# Reworking an antibody against a Microbacteriaceae DUF6457 protein

The target is a DUF6457 domain-containing protein from Microbacteriaceae.

Target sequence: MTTDAPTPAELDEWVARLAPELGLDAADVPTGRVLDLARDVAHGVARPGAPVSAFVVGLAVGRGLDLDEALARVDALLAERRD

Starting antibody Fv, numbered sequentially along each chain: VH: QVQLVQSGAEVKKPGASVKVSCKASGFTFTSGGYHWVRQAPGQRLEWMGWIYAKFGNIIYDAKFQGRVTITRDTSASTAYMELSSLRSEDTAVYYCARDDDIFGNLEVWGQGTLVTVSS VL: DIVMTQSPDSLAVSLGERATINCKSSQSLLDIYYGINLLAWYQQKPGQPPKLLIYWASRRASGVPDRFSGSGSGTDFTLTISSLQAEDVAVYYCKQNLNLHTFGGGTKVEIK

Predicted starting complex, target first:
Amino acid sequence: MTTDAPTPAELDEWVARLAPELGLDAADVPTGRVLDLARDVAHGVARPGAPVSAFVVGLAVGRGLDLDEALARVDALLAERRD
Amino acid sequence: QVQLVQSGAEVKKPGASVKVSCKASGFTFTSGGYHWVRQAPGQRLEWMGWIYAKFGNIIYDAKFQGRVTITRDTSASTAYMELSSLRSEDTAVYYCARDDDIFGNLEVWGQGTLVTVSS
Amino acid sequence: DIVMTQSPDSLAVSLGERATINCKSSQSLLDIYYGINLLAWYQQKPGQPPKLLIYWASRRASGVPDRFSGSGSGTDFTLTISSLQAEDVAVYYCKQNLNLHTFGGGTKVEIK
């Protein structure tokens, strides 16, 4: 996977199939931001924390929390932890 | 073009320190981990440690702990490795490498910096 | 600490023939949470930095020719070059990244 590239085509194709199956519009899936979150958590906490954190953020957004706010709160927690 | 550009070769005396820079271009600096790997002449690759550019958290290999300092300057898109108390066995090519996934695969490498330690 | 052992130390193979490189780890490299082996292969040509070839034991990195394949799991891994080309002359390193990072000793591949 190359750095700062667009999301992988294979992943975009998977999301294009998965999202409608779950009643969602693939265009609404913030794949790149989720990958950034995963990277941050894997480096700041542990690799298995990446999918769990993505799910927790997804739950919060699904309940009405703004995505930018959710991610900002995660960033703050990770920043505290590095010390 | 995505690349890591390292500072030039250095000649040092035993007991001195060296600081090698690694400037990233063509990608978002803070979206990756920056690793330092060295290779003495004819020897295997040796991982020294890494820094996650976004938060500045660091891990060192135990062999280098106490002598290596890894830092970064986000405004300059540059990672640094400083090795102190140099000895002749520290003569090596020092590479920086970048990961940007959760598994730590080193996809982008700098060209290497030769550090020669001789009296 | 995880110890990585490669064999052979060097290998001479005729153009167009198969090259096989082995890597053993002192502990399983299976990440139990993801079900993947955190083993990668790097190619280093003379005077150049290493280049990632294979990750997760068997996935080819972008731009890596089909003649390179990786296999194995747990503690035993193999890099295969199905039809050696002149440009494949290099030293090949395995690397674990389950717990920190450790390179193997390298395998030098030459044309016979």

Every structure and binding verdict here is computed, not measured.

## The heavy chain and the target's N-terminus

Round 1 tries heavy-chain Val108Gln in CDR-H3, where the valine has no stable contact with the target. The prediction comes out about even, so the starting design remains the parent. Glutamine finds no lasting partner either. Elsewhere, the light chain picks up the target's Thr3 and Ala5 while heavy-chain Phe27 lets go of Asp4.

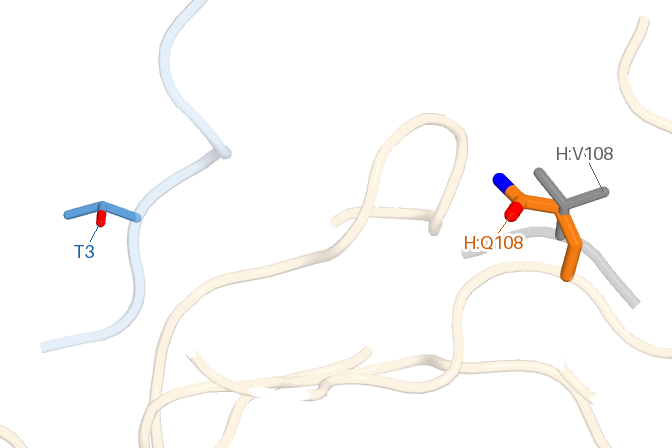
Heavy-chain Val108Gln with target Thr3; close-ups show the old side chain in gray, the new in orange and target residues in blue. Dashes in these pictures mark polar contacts in a single prediction; only those that persist from model to model count as bonds in the text.

Round 2 combines heavy-chain Ser31Ala + Phe55Met + Asp99Lys, one in each CDR. Ser31 hydrogen-bonds to the target's Asp4 and Arg39, Phe55 rests against Asp40, Leu78, Ala79 and Arg82, and Asp99 hydrogen-bonds to His43. The calculation strongly disfavors the trio. No reliable pose emerges, and the blame cannot be assigned to any one mutation.

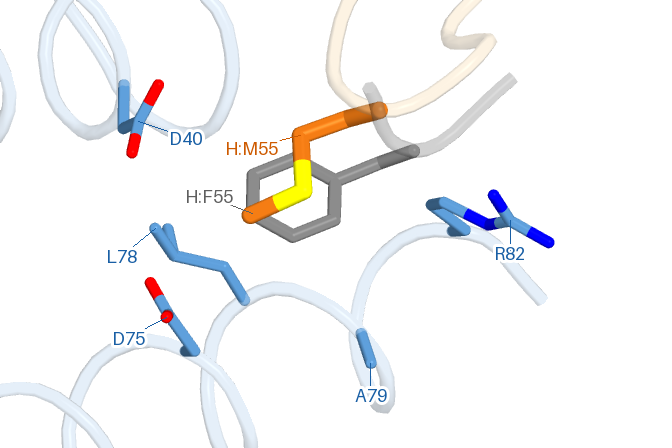
Heavy-chain Phe55Met with target Asp40, Asp75, Leu78, Ala79 and Arg82.

Round 3 makes heavy-chain Phe27Leu, replacing a CDR-H1 ring that leans on the target's Asp4. Predicted binding is essentially unchanged, and the parent stays. Leucine holds no consistent contact, which suggests the ring contributes little.

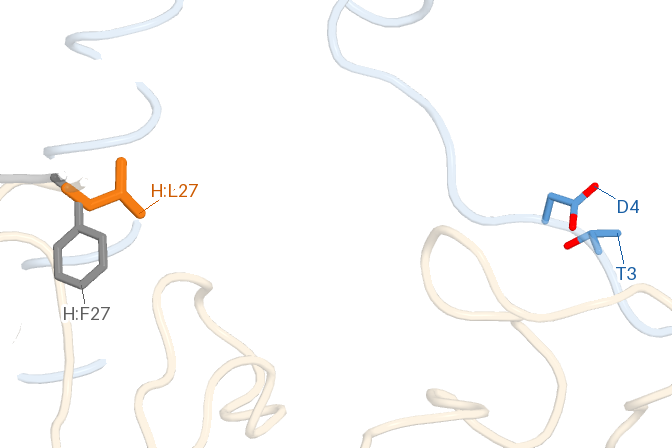
Heavy-chain Phe27Leu with target Thr3 and Asp4.

Round 4 is heavy-chain Ser31Lys. This CDR-H1 serine hydrogen-bonds to the target's Asp4 and, through the backbone, to Arg39. The variant comes out ahead in the prediction and becomes the parent. Lysine forms salt bridges with Asp4 and Asp36 and lies against Asp36 and Arg39, while heavy-chain Phe27 loosens from Asp4. A long, positive side chain probably helps by reaching acidic groups on both the target's N-terminal loop and a nearby helix.

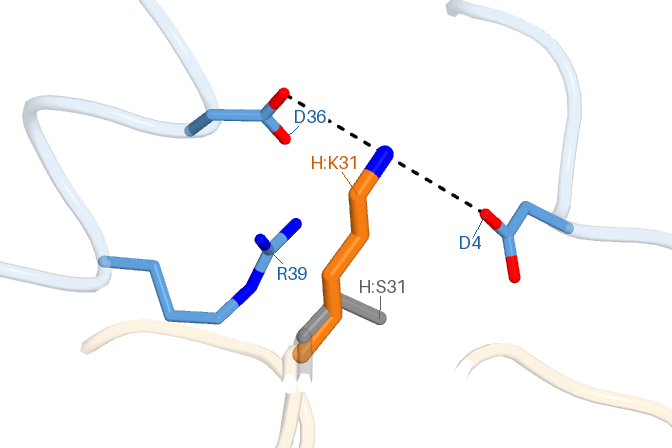
Heavy-chain Ser31Lys with target Asp4, Asp36 and Arg39.

## Around the target's Arg47, Arg39 and His43

Round 5 tests light-chain Asn97Gln in CDR-L3, where the asparagine has a backbone hydrogen bond to the target's Arg47. The calculation has no real preference, and the mutation is not kept. Glutamine retains the bond, as one might expect of a backbone contact, and light-chain Leu98 also bonds to Arg47.

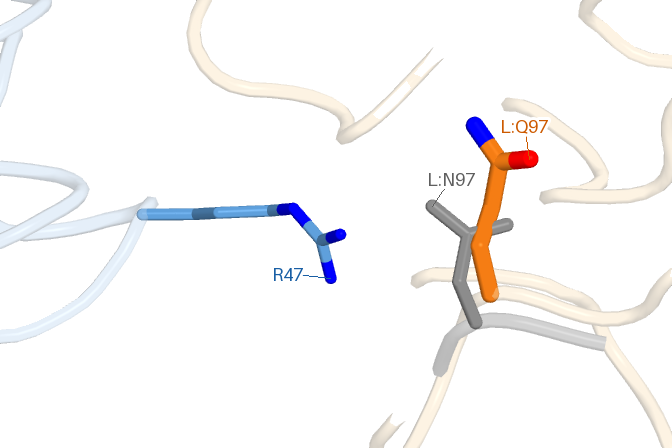
Light-chain Asn97Gln with target Arg47.

Round 6 introduces heavy-chain Asp100Pro at a CDR-H3 position with a backbone hydrogen bond to the target's Arg39. The result is a far poorer predicted binder and is dropped. That bond survives, but the pose shifts: heavy-chain Lys31 loses its salt bridge to Asp4, Phe55 leaves Ala79, and Asn57 leaves Arg82. Proline restricts backbone geometry, which may sit badly with the loop's neighboring residues in this parent.

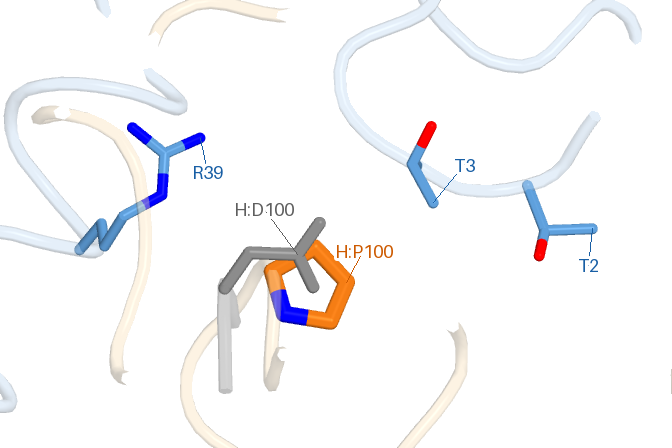
Heavy-chain Asp100Pro with target Thr2, Thr3 and Arg39.

Round 7 adds a methyl group with heavy-chain Gly32Ala, where CDR-H1 just grazes the target's Arg39. It draws level with the parent in the prediction and is left out. Alanine only brushes Arg39 and His43. Heavy-chain Asp99 settles against His43, but Lys31 gives up Asp4 and nears the like-charged Arg39, and CDR-H3 loses contacts with Ala38 and Arg39.

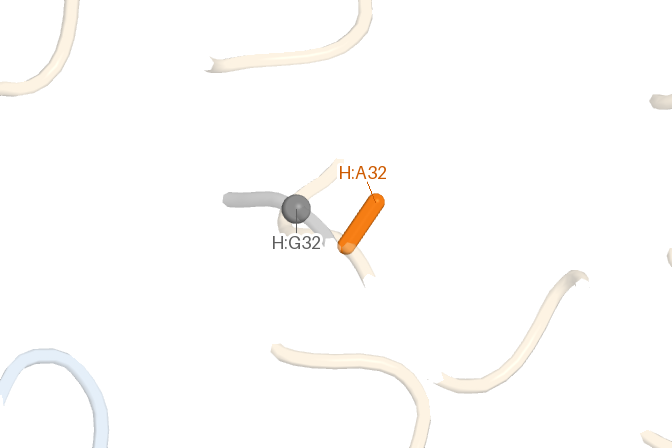
Heavy-chain Gly32Ala, with no target residue near enough to draw.

Round 8 moves next door to heavy-chain Gly33Ala, replacing a glycine that hardly reaches the target's His43. This one is favored by the calculation and takes over as parent. The new methyl group sits against His43, probably filling a small gap beside its ring.

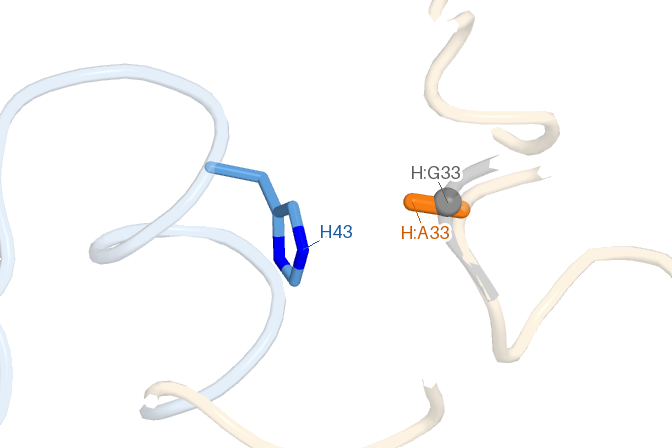
Heavy-chain Gly33Ala with target His43.

## The H2, L3 and H3 loops

Round 9 brings together heavy-chain Phe27Ala + Lys54Phe + Phe55Asp. Phe27 skims the target's N-terminus. In CDR-H2, Lys54 forms salt bridges with Asp40 and Asp75, and Phe55 covers those residues along with Leu78 and Ala79. The combination falls far behind in the prediction and is discarded. It yields no dependable pose. Removing a positive charge and adding a negative one beside the target's aspartates is a plausible cause, though no mutation is isolated.

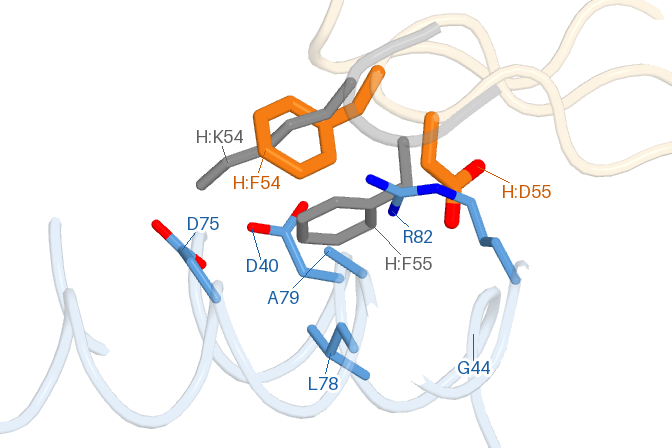
Heavy-chain Phe55Asp + Lys54Phe with target Asp40, Asp75, Leu78, Ala79 and Arg82.

Round 10 revisits light-chain Asn97Gln on the current parent, where asparagine still has its backbone bond to the target's Arg47. Again the prediction is effectively a tie, and asparagine stays. The bond persists, so either amide seems to serve.

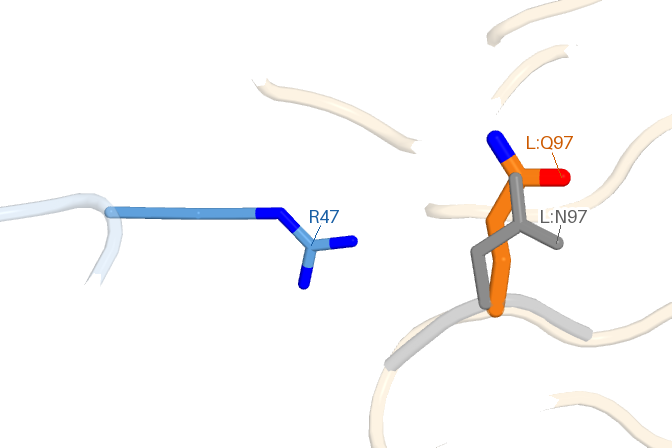
Light-chain Asn97Gln in this parent, with target Arg47.

Round 11 rewrites CDR-H3 with heavy-chain Asp99Glu + Asp100Pro + Phe103Trp. Asp99 hydrogen-bonds to the target's His43, Asp100 has its backbone bond to Arg39, and Phe103 both lies against Arg47 and makes a backbone bond to it. The variant is a better predicted binder, and all three mutations enter the parent.

Each new residue keeps its predecessor's contacts. Heavy-chain Tyr52 gains a hydrogen bond to the backbone of the target's Asp40, and Ile102 moves from Ala38 to Arg39. Tryptophan offers arginine a broader aromatic face and glutamate has a longer reach, but neither can be credited individually. The proline that was costly in round 6 is accommodated here, perhaps because of its new neighbors or Ala33.

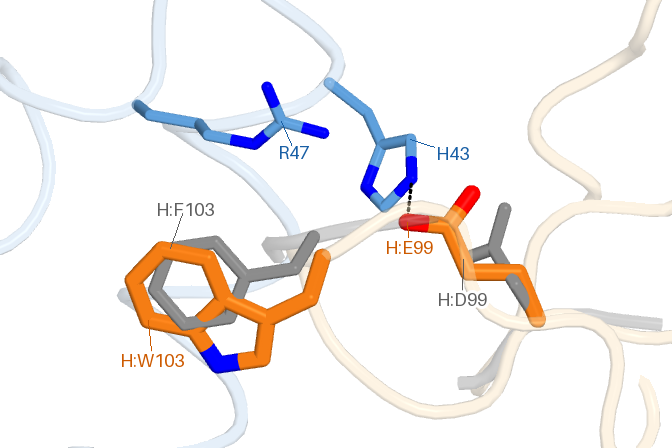
Heavy-chain Phe103Trp + Asp99Glu with target His43 and Arg47.

## The target's aspartates and their neighbors

Round 12 tries heavy-chain Lys31Tyr, replacing the lysine that pairs with the target's Asp4 and Asp36. It is heavily disfavored by the calculation, and lysine stays. Tyrosine hydrogen-bonds to the Thr2 backbone and rests on Thr2, Thr3 and Arg39. These neutral contacts apparently cannot make up for the lost charge pairing.

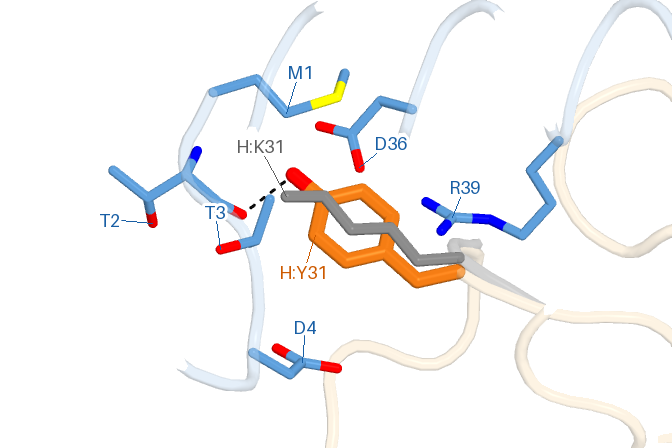
Heavy-chain Lys31Tyr with target Thr2, Thr3, Asp4, Asp36 and Arg39.

Round 13 applies heavy-chain Trp50Phe + Lys54Phe + Ile102Gln. Trp50 in CDR-H2 lies against the target's His43, Lys54 pairs with Asp40 and Asp75, and Ile102 in CDR-H3 nestles against Arg39 and Ala42. This makes a much poorer predicted binder, which is set aside. With no trustworthy pose, the effects of a smaller ring, a lost charge and a polar replacement for isoleucine cannot be separated.

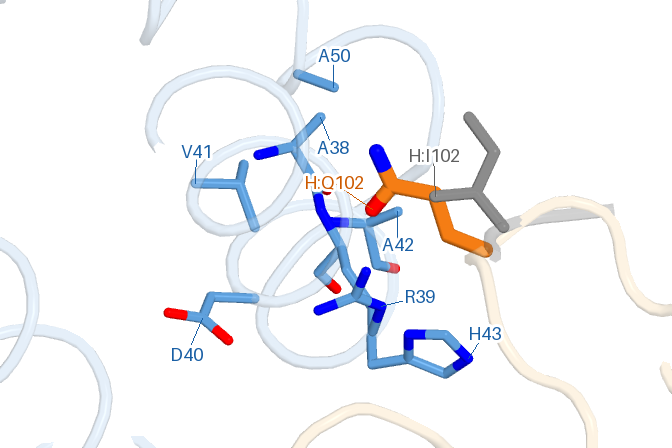
Heavy-chain Ile102Gln, laid onto the parent's pose, with target Ala38, Arg39, Ala42 and His43.

Round 14 changes only the heavy-chain lysine bridging the target's Asp40 and Asp75, with Lys54His. The variant comes out behind in the prediction, so the parent stands. Histidine hydrogen-bonds to Asp75 but loses Asp40. Being shorter and mostly uncharged, it is probably a weaker match for this acidic pair.

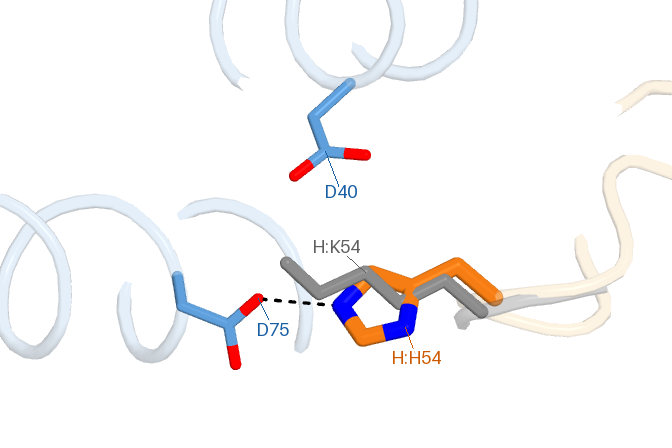
Heavy-chain Lys54His with target Asp40 and Asp75.

Round 15 tests heavy-chain Phe27Tyr + Lys31Asn + Gly56Ser. Phe27 grazes the target's N-terminus, Lys31 pairs with Asp4 and Asp36, and Gly56 in CDR-H2 just reaches Arg82. The calculation disfavors the set by a wide margin, and none is kept. Tyr27 has no stable partner, Asn31 merely brushes Arg39, Ser56 still only skims Arg82, and heavy-chain Thr28 loses its backbone bond to Asp4. The missing lysine is a likely contributor, given round 12, but it is not the only change.

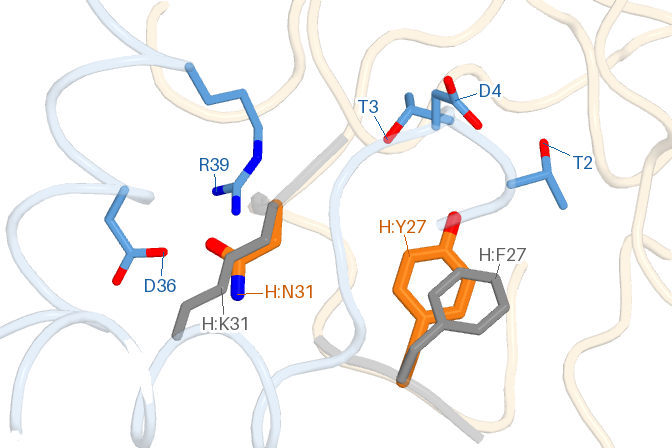
Heavy-chain Lys31Asn + Phe27Tyr with target Thr2, Thr3, Asp4, Asp36 and Arg39.

Round 16 removes a hydroxyl with heavy-chain Tyr52Phe. This CDR-H2 tyrosine lies across the target's Arg39, Asp40 and His43 and hydrogen-bonds to the side chain and backbone of Asp40. The mutant is a poorer predicted binder and is not adopted. Phenylalanine preserves the packing but loses the hydrogen bonds, pointing to the hydroxyl as the useful difference.

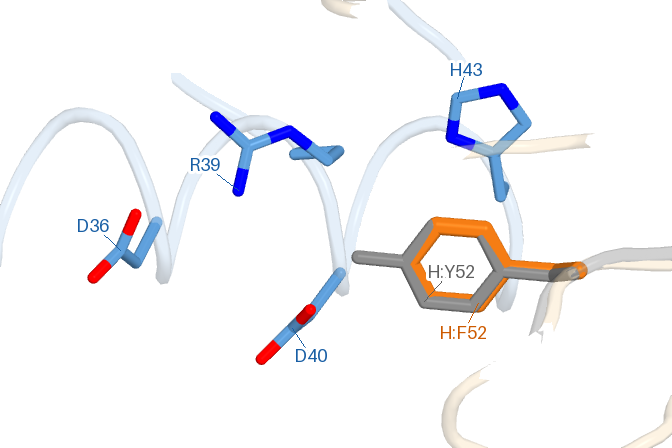
Heavy-chain Tyr52Phe with target Asp36, Arg39, Asp40 and His43.

Round 17 makes heavy-chain Ala33Gly, taking away the methyl group that touches the target's His43. It lands far behind in the prediction, so alanine remains. Glycine has no lasting contact. Although heavy-chain Asp101 gains a backbone bond to His43, Glu99 loses its bond to that histidine, Tyr52 loses the Asp40 backbone, and Phe55 slips off Asp75. The methyl group seems to help seat the surrounding loops.

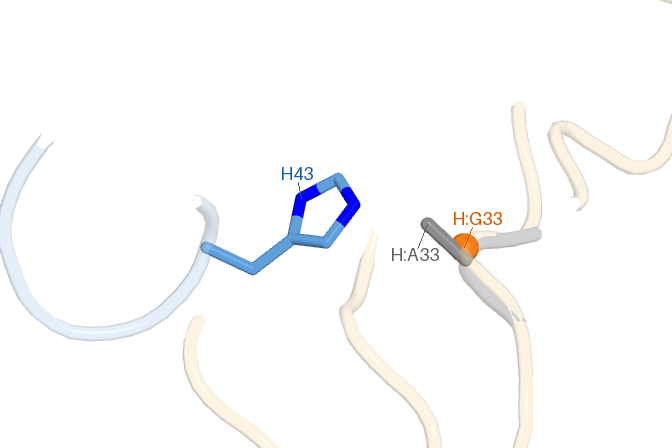
Heavy-chain Ala33Gly with target His43.

## The whole interface

The best design overall comes from round 11 and carries heavy-chain Ser31Lys + Gly33Ala + Asp99Glu + Asp100Pro + Phe103Trp. It is a far better predicted binder than the start, with a confidently modelled interface.

Final sequence: VH: QVQLVQSGAEVKKPGASVKVSCKASGFTFTKGAYHWVRQAPGQRLEWMGWIYAKFGNIIYDAKFQGRVTITRDTSASTAYMELSSLRSEDTAVYYCAREPDIWGNLEVWGQGTLVTVSS VL: DIVMTQSPDSLAVSLGERATINCKSSQSLLDIYYGINLLAWYQQKPGQPPKLLIYWASRRASGVPDRFSGSGSGTDFTLTISSLQAEDVAVYYCKQNLNLHTFGGGTKVEIK

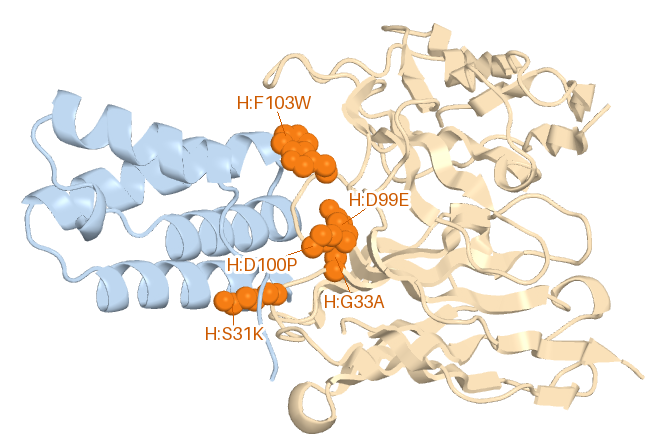
The final complex, with the target in pale blue, the binder in pale orange and side chains that differ from the start as orange spheres.

## What the predictions favor

The predictions favor long, positive side chains at the target's acidic patches: heavy-chain Lys31 for Asp4 and Asp36, and Lys54 for Asp40 and Asp75. Target Asp40 is also best served by the hydroxyl of heavy-chain Tyr52. At His43, the calculation prefers the small methyl group of heavy-chain Ala33 to glycine, with Trp50 and Glu99 completing the surroundings.

The favored design also has hydrophobic heavy-chain residues against the target's helices: Phe55 on Leu78 and Ala79, and Ile102 on Arg39 and Ala42. Target Arg47 meets the aromatic rings of heavy-chain Trp103 and light-chain Tyr34, plus backbone hydrogen bonds. These preferences are less certain, since none of these residues is changed alone.

The predictions argue against neutralizing either lysine, stripping the Tyr52 hydroxyl, restoring Gly33, or introducing Pro100 without its accompanying changes. Modest single swaps at heavy-chain 27, 32 and 108 or light-chain 97 make little predicted difference.